Researcher: The target is a CENP-V/GFA domain-containing protein from leotiomyceta.

Target sequence: MASETTGSCLCGACAYSYAGEPAVKALCYCGPCRRVSGGTNTVNFVIPEEKFTVKKGQTKSYSAQHEYGMTLTIFFCPDCGSTLWKEATAEQFRGVKLIQGGSLDDAKKLNVTIDAEFYAPERASYLAPIENAAQSKDF

Starting binder sequence: NKEEEIEELEKELRALIRQLKYLQWMLTRLIEYLIEELKEGHHDHHHKKKIKRIIKKIEEIIARIIALLKEIAEVEAEIARLRQ

The two are predicted to dock like this:
Amino acid sequence: MASETTGSCLCGACAYSYAGEPAVKALCYCGPCRRVSGGTNTVNFVIPEEKFTVKKGQTKSYSAQHEYGMTLTIFFCPDCGSTLWKEATAEQFRGVKLIQGGSLDDAKKLNVTIDAEFYAPERASYLAPIENAAQSKDF
Amino acid sequence: NKEEEIEELEKELRALIRQLKYLQWMLTRLIEYLIEELKEGHHDHHHKKKIKRIIKKIEEIIARIIALLKEIAEVEAEIARLRQ
Repeated sequence: MASETTGSCLCGACAYSYAGEPAVKALCYCGPCRRVSGGTNTVNFVIPEEKFTVKKGQTKSYSAQHEYGMTLTIFFCPDCGSTLWKEATAEQFRGVKLIQGGSLDDAKKLNVTIDAEFYAPERASYLAPIENAAQSKDF
Repeated sequence: NKEEEIEELEKELRALIRQLKYLQWMLTRLIEYLIEELKEGHHDHHHKKKIKRIIKKIEEIIARIIALLKEIAEVEAEIARLRQ
């Protein structure tokens, strides 16, 4: 049977789970992702929405415009501010949750192969490209 | 030496294959979205514009896949040549 993976916010008020493996695992270096993470990038596990379940609490959301007419929506804990997942209106991301890797309960779930680095030209100069990951100008 | 060159080409090949898998995923998603949009009962100007945009994206992804397949074939041929 498919495995179940859980994630939560820093304070524990909000939690989710997803079944199975991510369809895509990617880092994104775009400007909005820098601001969302407060670091250089976001770590994104692409999960079909039908495999995603909110387990506890109610997140708050915020929507921002991205290039190509895409709207990026972040879902975060209103108490502690942790970003748990994102959604994007780009056609290929319709109907998926972009799980934020930092919110996973088991840090060992981050010991994975990364498929792609999005907005790779925006990667900070002190970071090296991930070996064998696709290097994309955008997506 | 040949062994080091083959190792570098194999790293490149793995990256190309990952990119191919990602583009195939993207293509599948775009085709699914197109099918859903075509199932709507009417096609006003807004809806038709969206469909044209999706089709353009599909064409772009197919072109990227074709170019990538050519790159993969070239790397595979070079690996085979070096192993002779």

Modeller: All structures and binding outcomes here are computed predictions, not measurements.

Researcher: What does A15K+R18W do in the binder's first helix?

Modeller: It ranks worse, so the starting design stays. Binder A15 rests against target N132, while R18 forms a salt bridge with target D115 and a hydrogen bond to the N132 backbone. With both replaced, the binder has no reliable placement. Tryptophan cannot keep the salt bridge and lysine may crowd N132, but their effects cannot be separated.

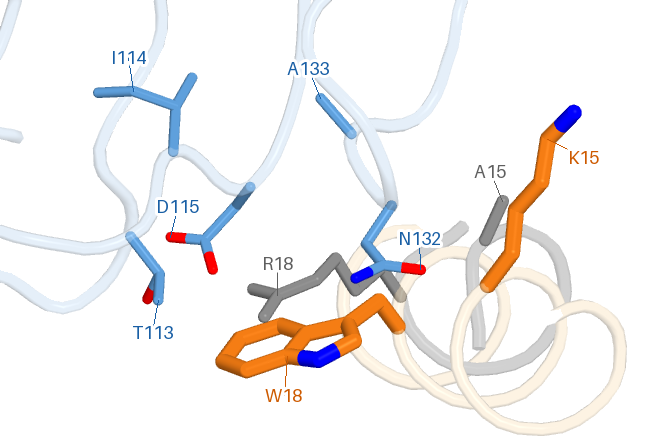
A15K+R18W near target D115 and N132, with old side chains gray, new ones orange and target residues blue. Dashes in these pictures mark polar contacts in a single prediction; the text goes by what most predictions agree on, which may be fewer bonds.

Researcher: And W25F+M26F, further along that helix?

Modeller: The pair is predicted to boost binding greatly and becomes the best design so far. F25 keeps tryptophan's contacts with target A23, V24 and V46, and trades Q92 and F93 for V96. F26 retains methionine's contact with Q92 and adds F93. The rings plausibly fit this largely hydrophobic patch better, though neither can be credited alone. Binder R29 also gains a salt bridge with target E50, while R18 loses its own with D115.

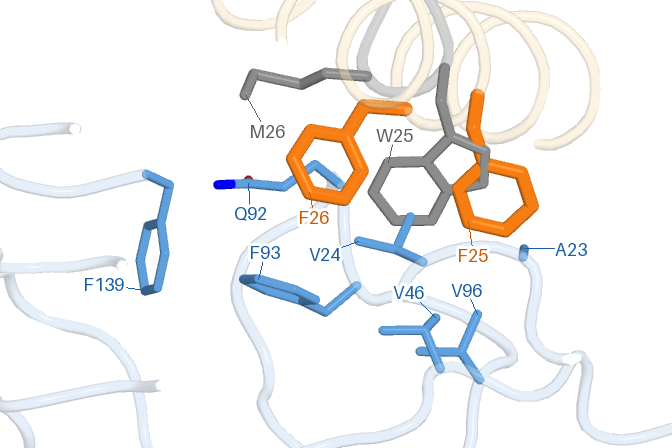
W25F+M26F with target A23, V24, V46, Q92, F93 and V96.

Researcher: How about A15G+Y33F, also in the first helix?

Modeller: It ranks about the same and is not kept. G15 only grazes target N132, while F33 lies against target E91 and R94 as tyrosine does. Binder R18 regains its salt bridge and R29 loses its own. The tyrosine hydroxyl seems dispensable, unless opposing effects cancel.

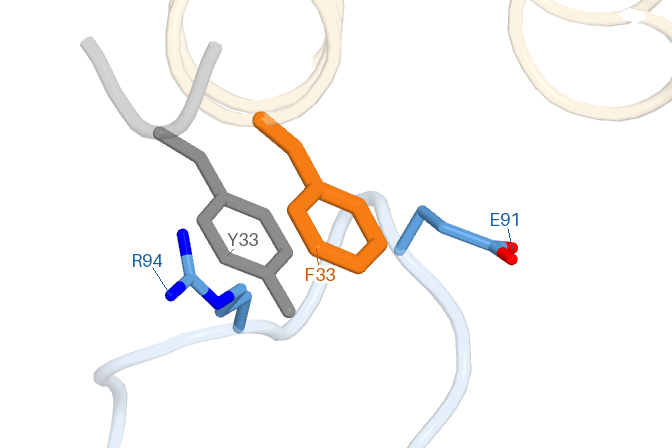
Y33F beside target E91 and R94.

Researcher: What happens with Y33S?

Modeller: It is superior by the score and is carried forward. Serine gives up the ring's contact with target R94, stays against E91 and forms a hydrogen bond to the E91 backbone. A small polar side chain probably lets the helix sit more comfortably against this loop. Elsewhere, binder R18 shifts toward target T113, and R29 loses its salt bridge with E50.

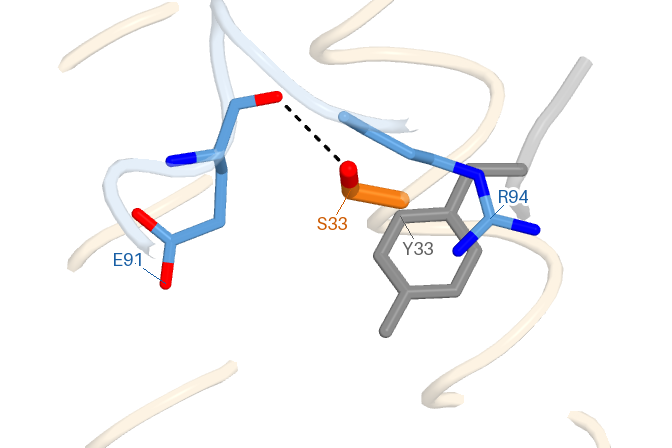
Y33S beside target E91 and R94.

Researcher: What about F25M+R53G, one replacement in each helix?

Modeller: That design ranks worse and is dropped. Binder F25 now sits among target A23, V46, P48 and V96, but the variant docks differently, with M25 against E91 and Q92. Glycine removes the salt bridge from binder R53 to target E91 and may loosen the second helix. Either replacement could be responsible.

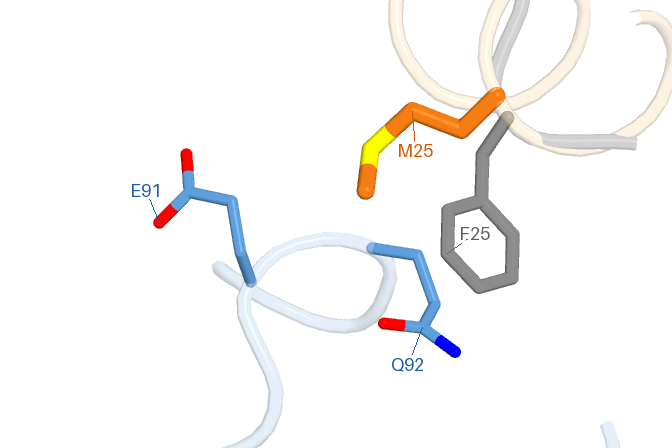
F25M with target E91 and Q92, the old binder overlaid on the new pose.

Researcher: Does E37Q in the first helix matter?

Modeller: Predicted binding is essentially unchanged, so E37 stays. Neither side chain has a lasting contact with the target, which probably explains why removing the charge matters little.

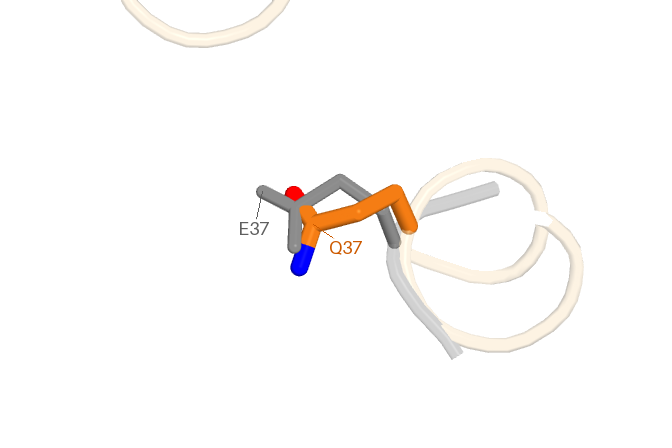
E37Q, with no target residue close enough to draw.

Researcher: How does Y22M+K50A fare?

Modeller: It ranks better and becomes the best design so far. In the first helix, M22 keeps tyrosine's packing against target V24, A116 and F118, but loses the hydrogen bond to the F139 backbone. Binder F26 now reaches V24 too. In the second helix, binder K50 only brushes target E91, and alanine makes no steady contact. Flexible methionine may help the hydrophobic cluster settle, although helix-friendly alanine could also contribute.

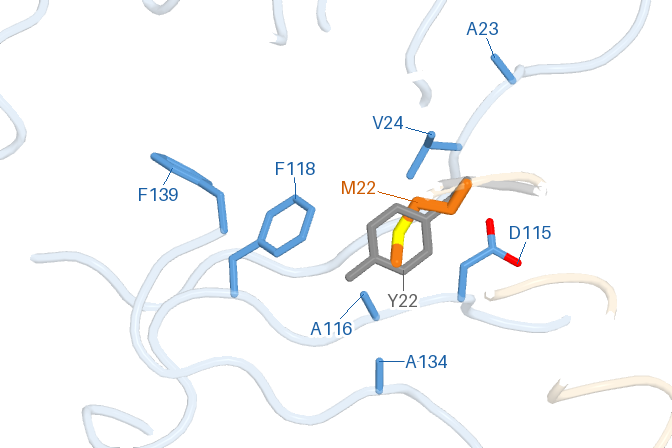
Y22M with target V24, A116, F118 and F139.

Researcher: And H46E in the second helix?

Modeller: It is level by the score and is not adopted. Neither histidine nor glutamate engages the target consistently, so the added negative charge seems to have little to act on.

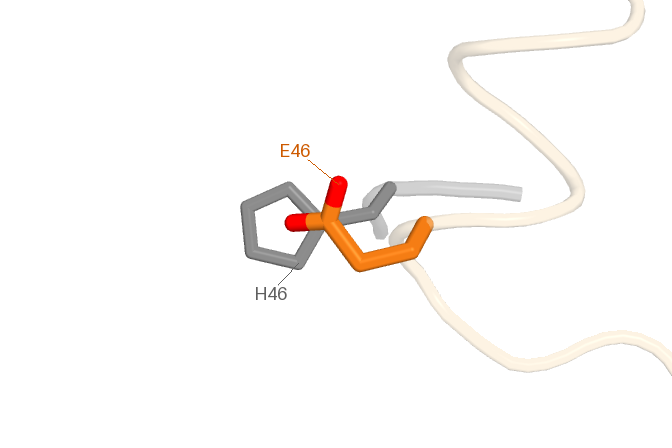
H46E, with no target residue near enough to show.

Researcher: What comes of K11A+L30N in the first helix?

Modeller: The pair is predicted to diminish binding and is set aside. Alanine loses the salt bridge from binder K11 to target E131 and only skims N132. L30 lies against target E91 and Q92, whereas the more polar asparagine keeps only E91. The hydrogen bonds from binder S33 and K57 to that loop also disappear. Leucine may help seat the loop, but the lost salt bridge could matter too.

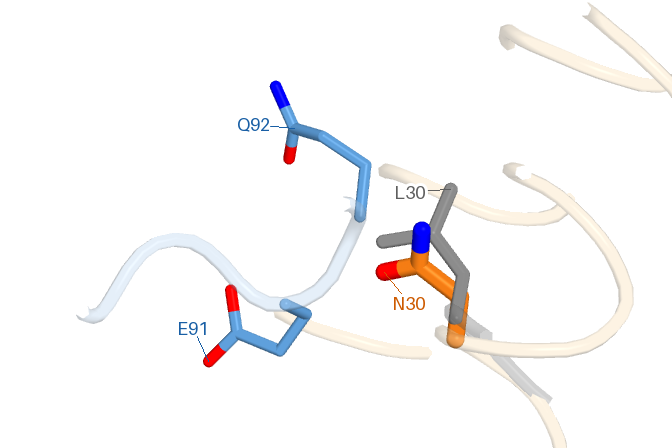
L30N beside target E91 and Q92.

Researcher: Suppose K11A is paired differently, as K11A+S33F?

Modeller: It ranks far worse and is not kept. The binder adopts another pose, with A11 barely reaching target E50 and F33 barely reaching Q135. The K11 salt bridge to target E131 and the S33 hydrogen bond to E91 are both gone, so the helix may lack a hold at either end.

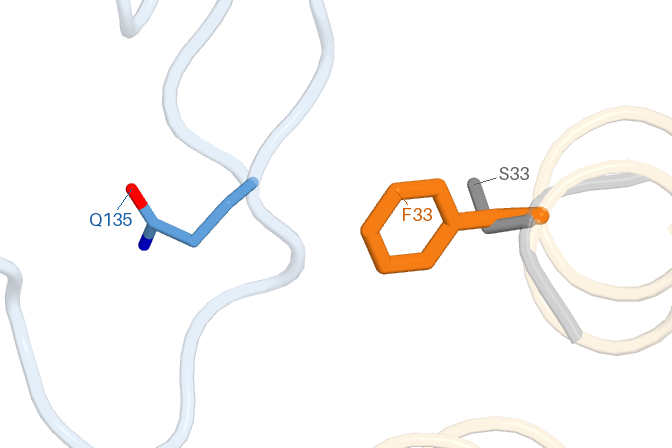
S33F near target Q135, the old binder overlaid on the new pose.

Researcher: What does R18W+R29Q do in the same helix?

Modeller: It is far inferior by the score and is discarded. In the best design so far, binder R18 has a hydrogen bond to target T113 and a salt bridge with D115. Binder R29 lies along target Q92 and R94, with a hydrogen bond to the R94 backbone. Replacing both leaves no dependable pose. Both designs containing R18W behave this way, which casts suspicion on it without isolating it.

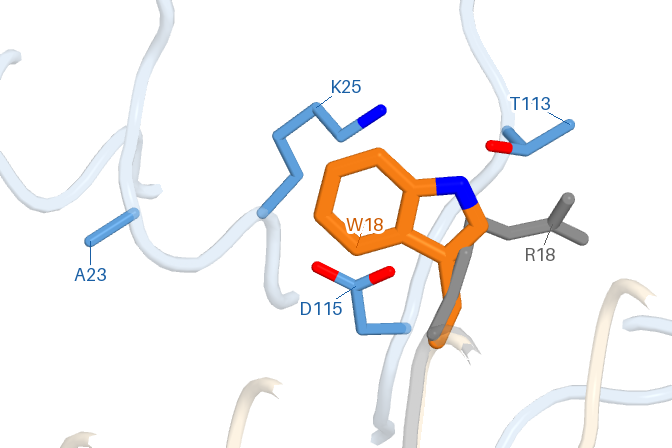
R18W near target T113 and D115, the variant overlaid on the earlier design's pose.

Researcher: And S33F alone?

Modeller: It ranks worse, so serine stays. The pose changes, and F33 lies against target S136, with the hydrogen bond to E91 lost. Earlier designs accommodate a ring here, so the likely lesson is a preference for serine rather than a ban on bulk. The drop is smaller than with K11A+S33F, suggesting that binder K11 contributes too.

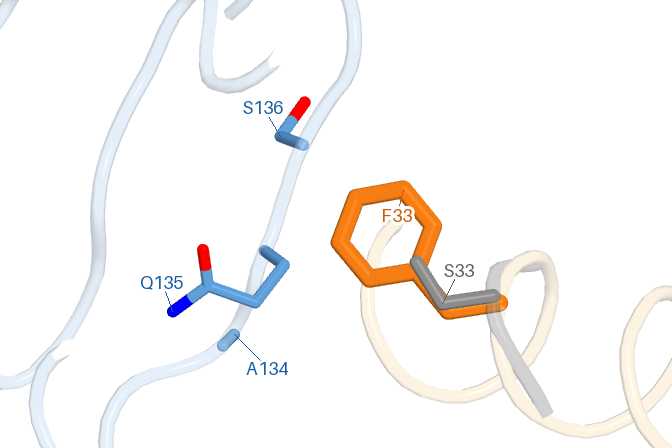
S33F with target A134, Q135 and S136, the old binder overlaid on the new pose.

Researcher: What about R29N+S33F?

Modeller: This is predicted to diminish binding sharply and is dropped. N29 forms a hydrogen bond to the backbone of target F139 in place of R94, and F33 only grazes Q135. Binder F25 loses target P48, and K57 loses its hydrogen bond to Q92. Since the drop exceeds that of S33F alone, asparagine probably cannot substitute for the long arginine.

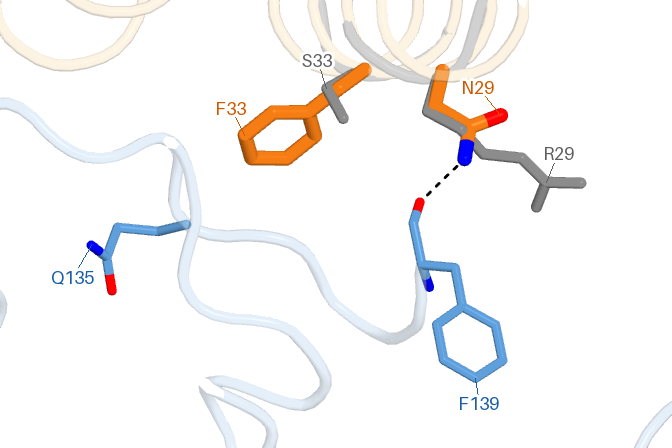
R29N+S33F with target Q135 and F139, the old binder overlaid on the new pose.

Researcher: How does E36D in the first helix compare?

Modeller: It ranks about the same, and E36 is retained. Aspartate keeps the salt bridge with target R94, while binder R29 gains a hydrogen bond to the target G95 backbone. Either acidic side chain appears long enough.

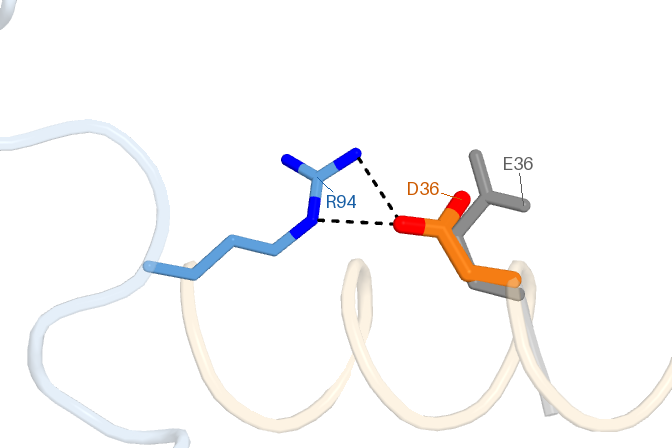
E36D beside target R94.

Researcher: What is the effect of R29A?

Modeller: It ranks far worse, so arginine stays. Alanine can neither stretch along target Q92 and R94 nor offer a side-chain hydrogen bond. The binder docks differently, with A29 scarcely contacting target F139. This single replacement shows that the predicted interface depends on R29, probably because it holds the helix against that loop.

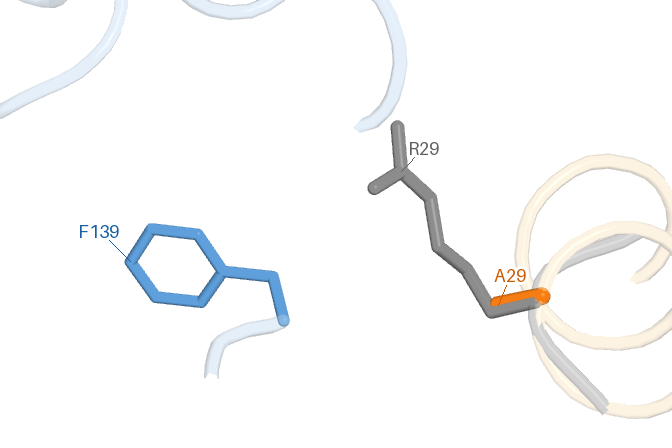
R29A near target F139, the old binder overlaid on the new pose.

Researcher: And L30M+K57I, one in each helix?

Modeller: It is much inferior by the score and is not kept. Binder L30 packs against target E91 and Q92, while K57 touches Y68, forms a salt bridge with E91 and hydrogen-bonds to Q92. In the variant's altered pose, both new side chains lie against target A134. Isoleucine cannot make lysine's polar contacts, a plausible cause, but methionine may share the blame.

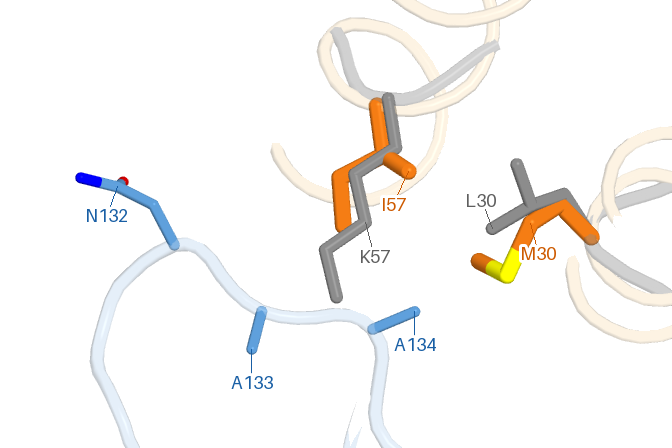
L30M+K57I with target N132, A133 and A134, the old binder overlaid on the new pose.

Researcher: Which design is best overall?

Modeller: The one carrying Y22M+F26 and F25 from the hydrophobic replacements, along with S33 and A50: in full, Y22M+W25F+M26F+Y33S+K50A. It ranks far better than the start, and its interface is predicted with confidence.

Final binder sequence: NKEEEIEELEKELRALIRQLKMLQFFLTRLIESLIEELKEGHHDHHHKKAIKRIIKKIEEIIARIIALLKEIAEVEAEIARLRQ

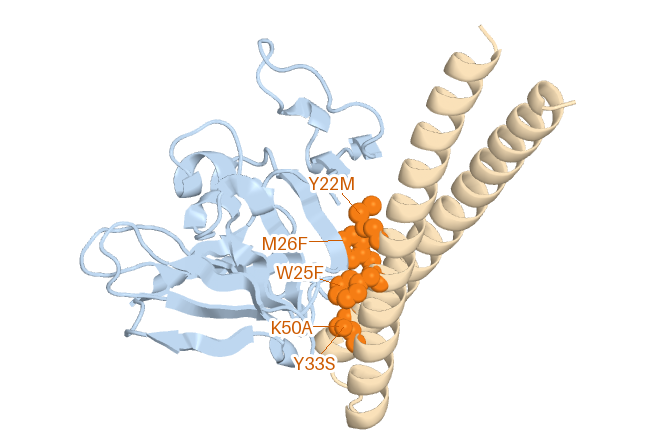
The whole final complex, with the target pale blue, the binder pale orange and side chains that differ from the start as orange spheres.

Researcher: What does this target want from a binder?

Modeller: The predictions favor a hydrophobic centre on the first helix, with methionine at 22 and phenylalanines at 25 and 26 covering target A23, V24, V46, F93, V96 and F118. The target loop from E91 to R94 is best met by arginine at binder position 29, a small hydrogen-bonding serine at 33, and either acid at 36.

Evidence from paired replacements, which is less certain, supports keeping L30 and the positive charges facing target acids: K11 opposite E131, R18 opposite D115, and R53 and K57 opposite E91. Binder positions 37 and 46 tolerate the replacements tried. The predictions argue against shortening R29, putting a ring back at 33, or swapping those charged partners for uncharged side chains.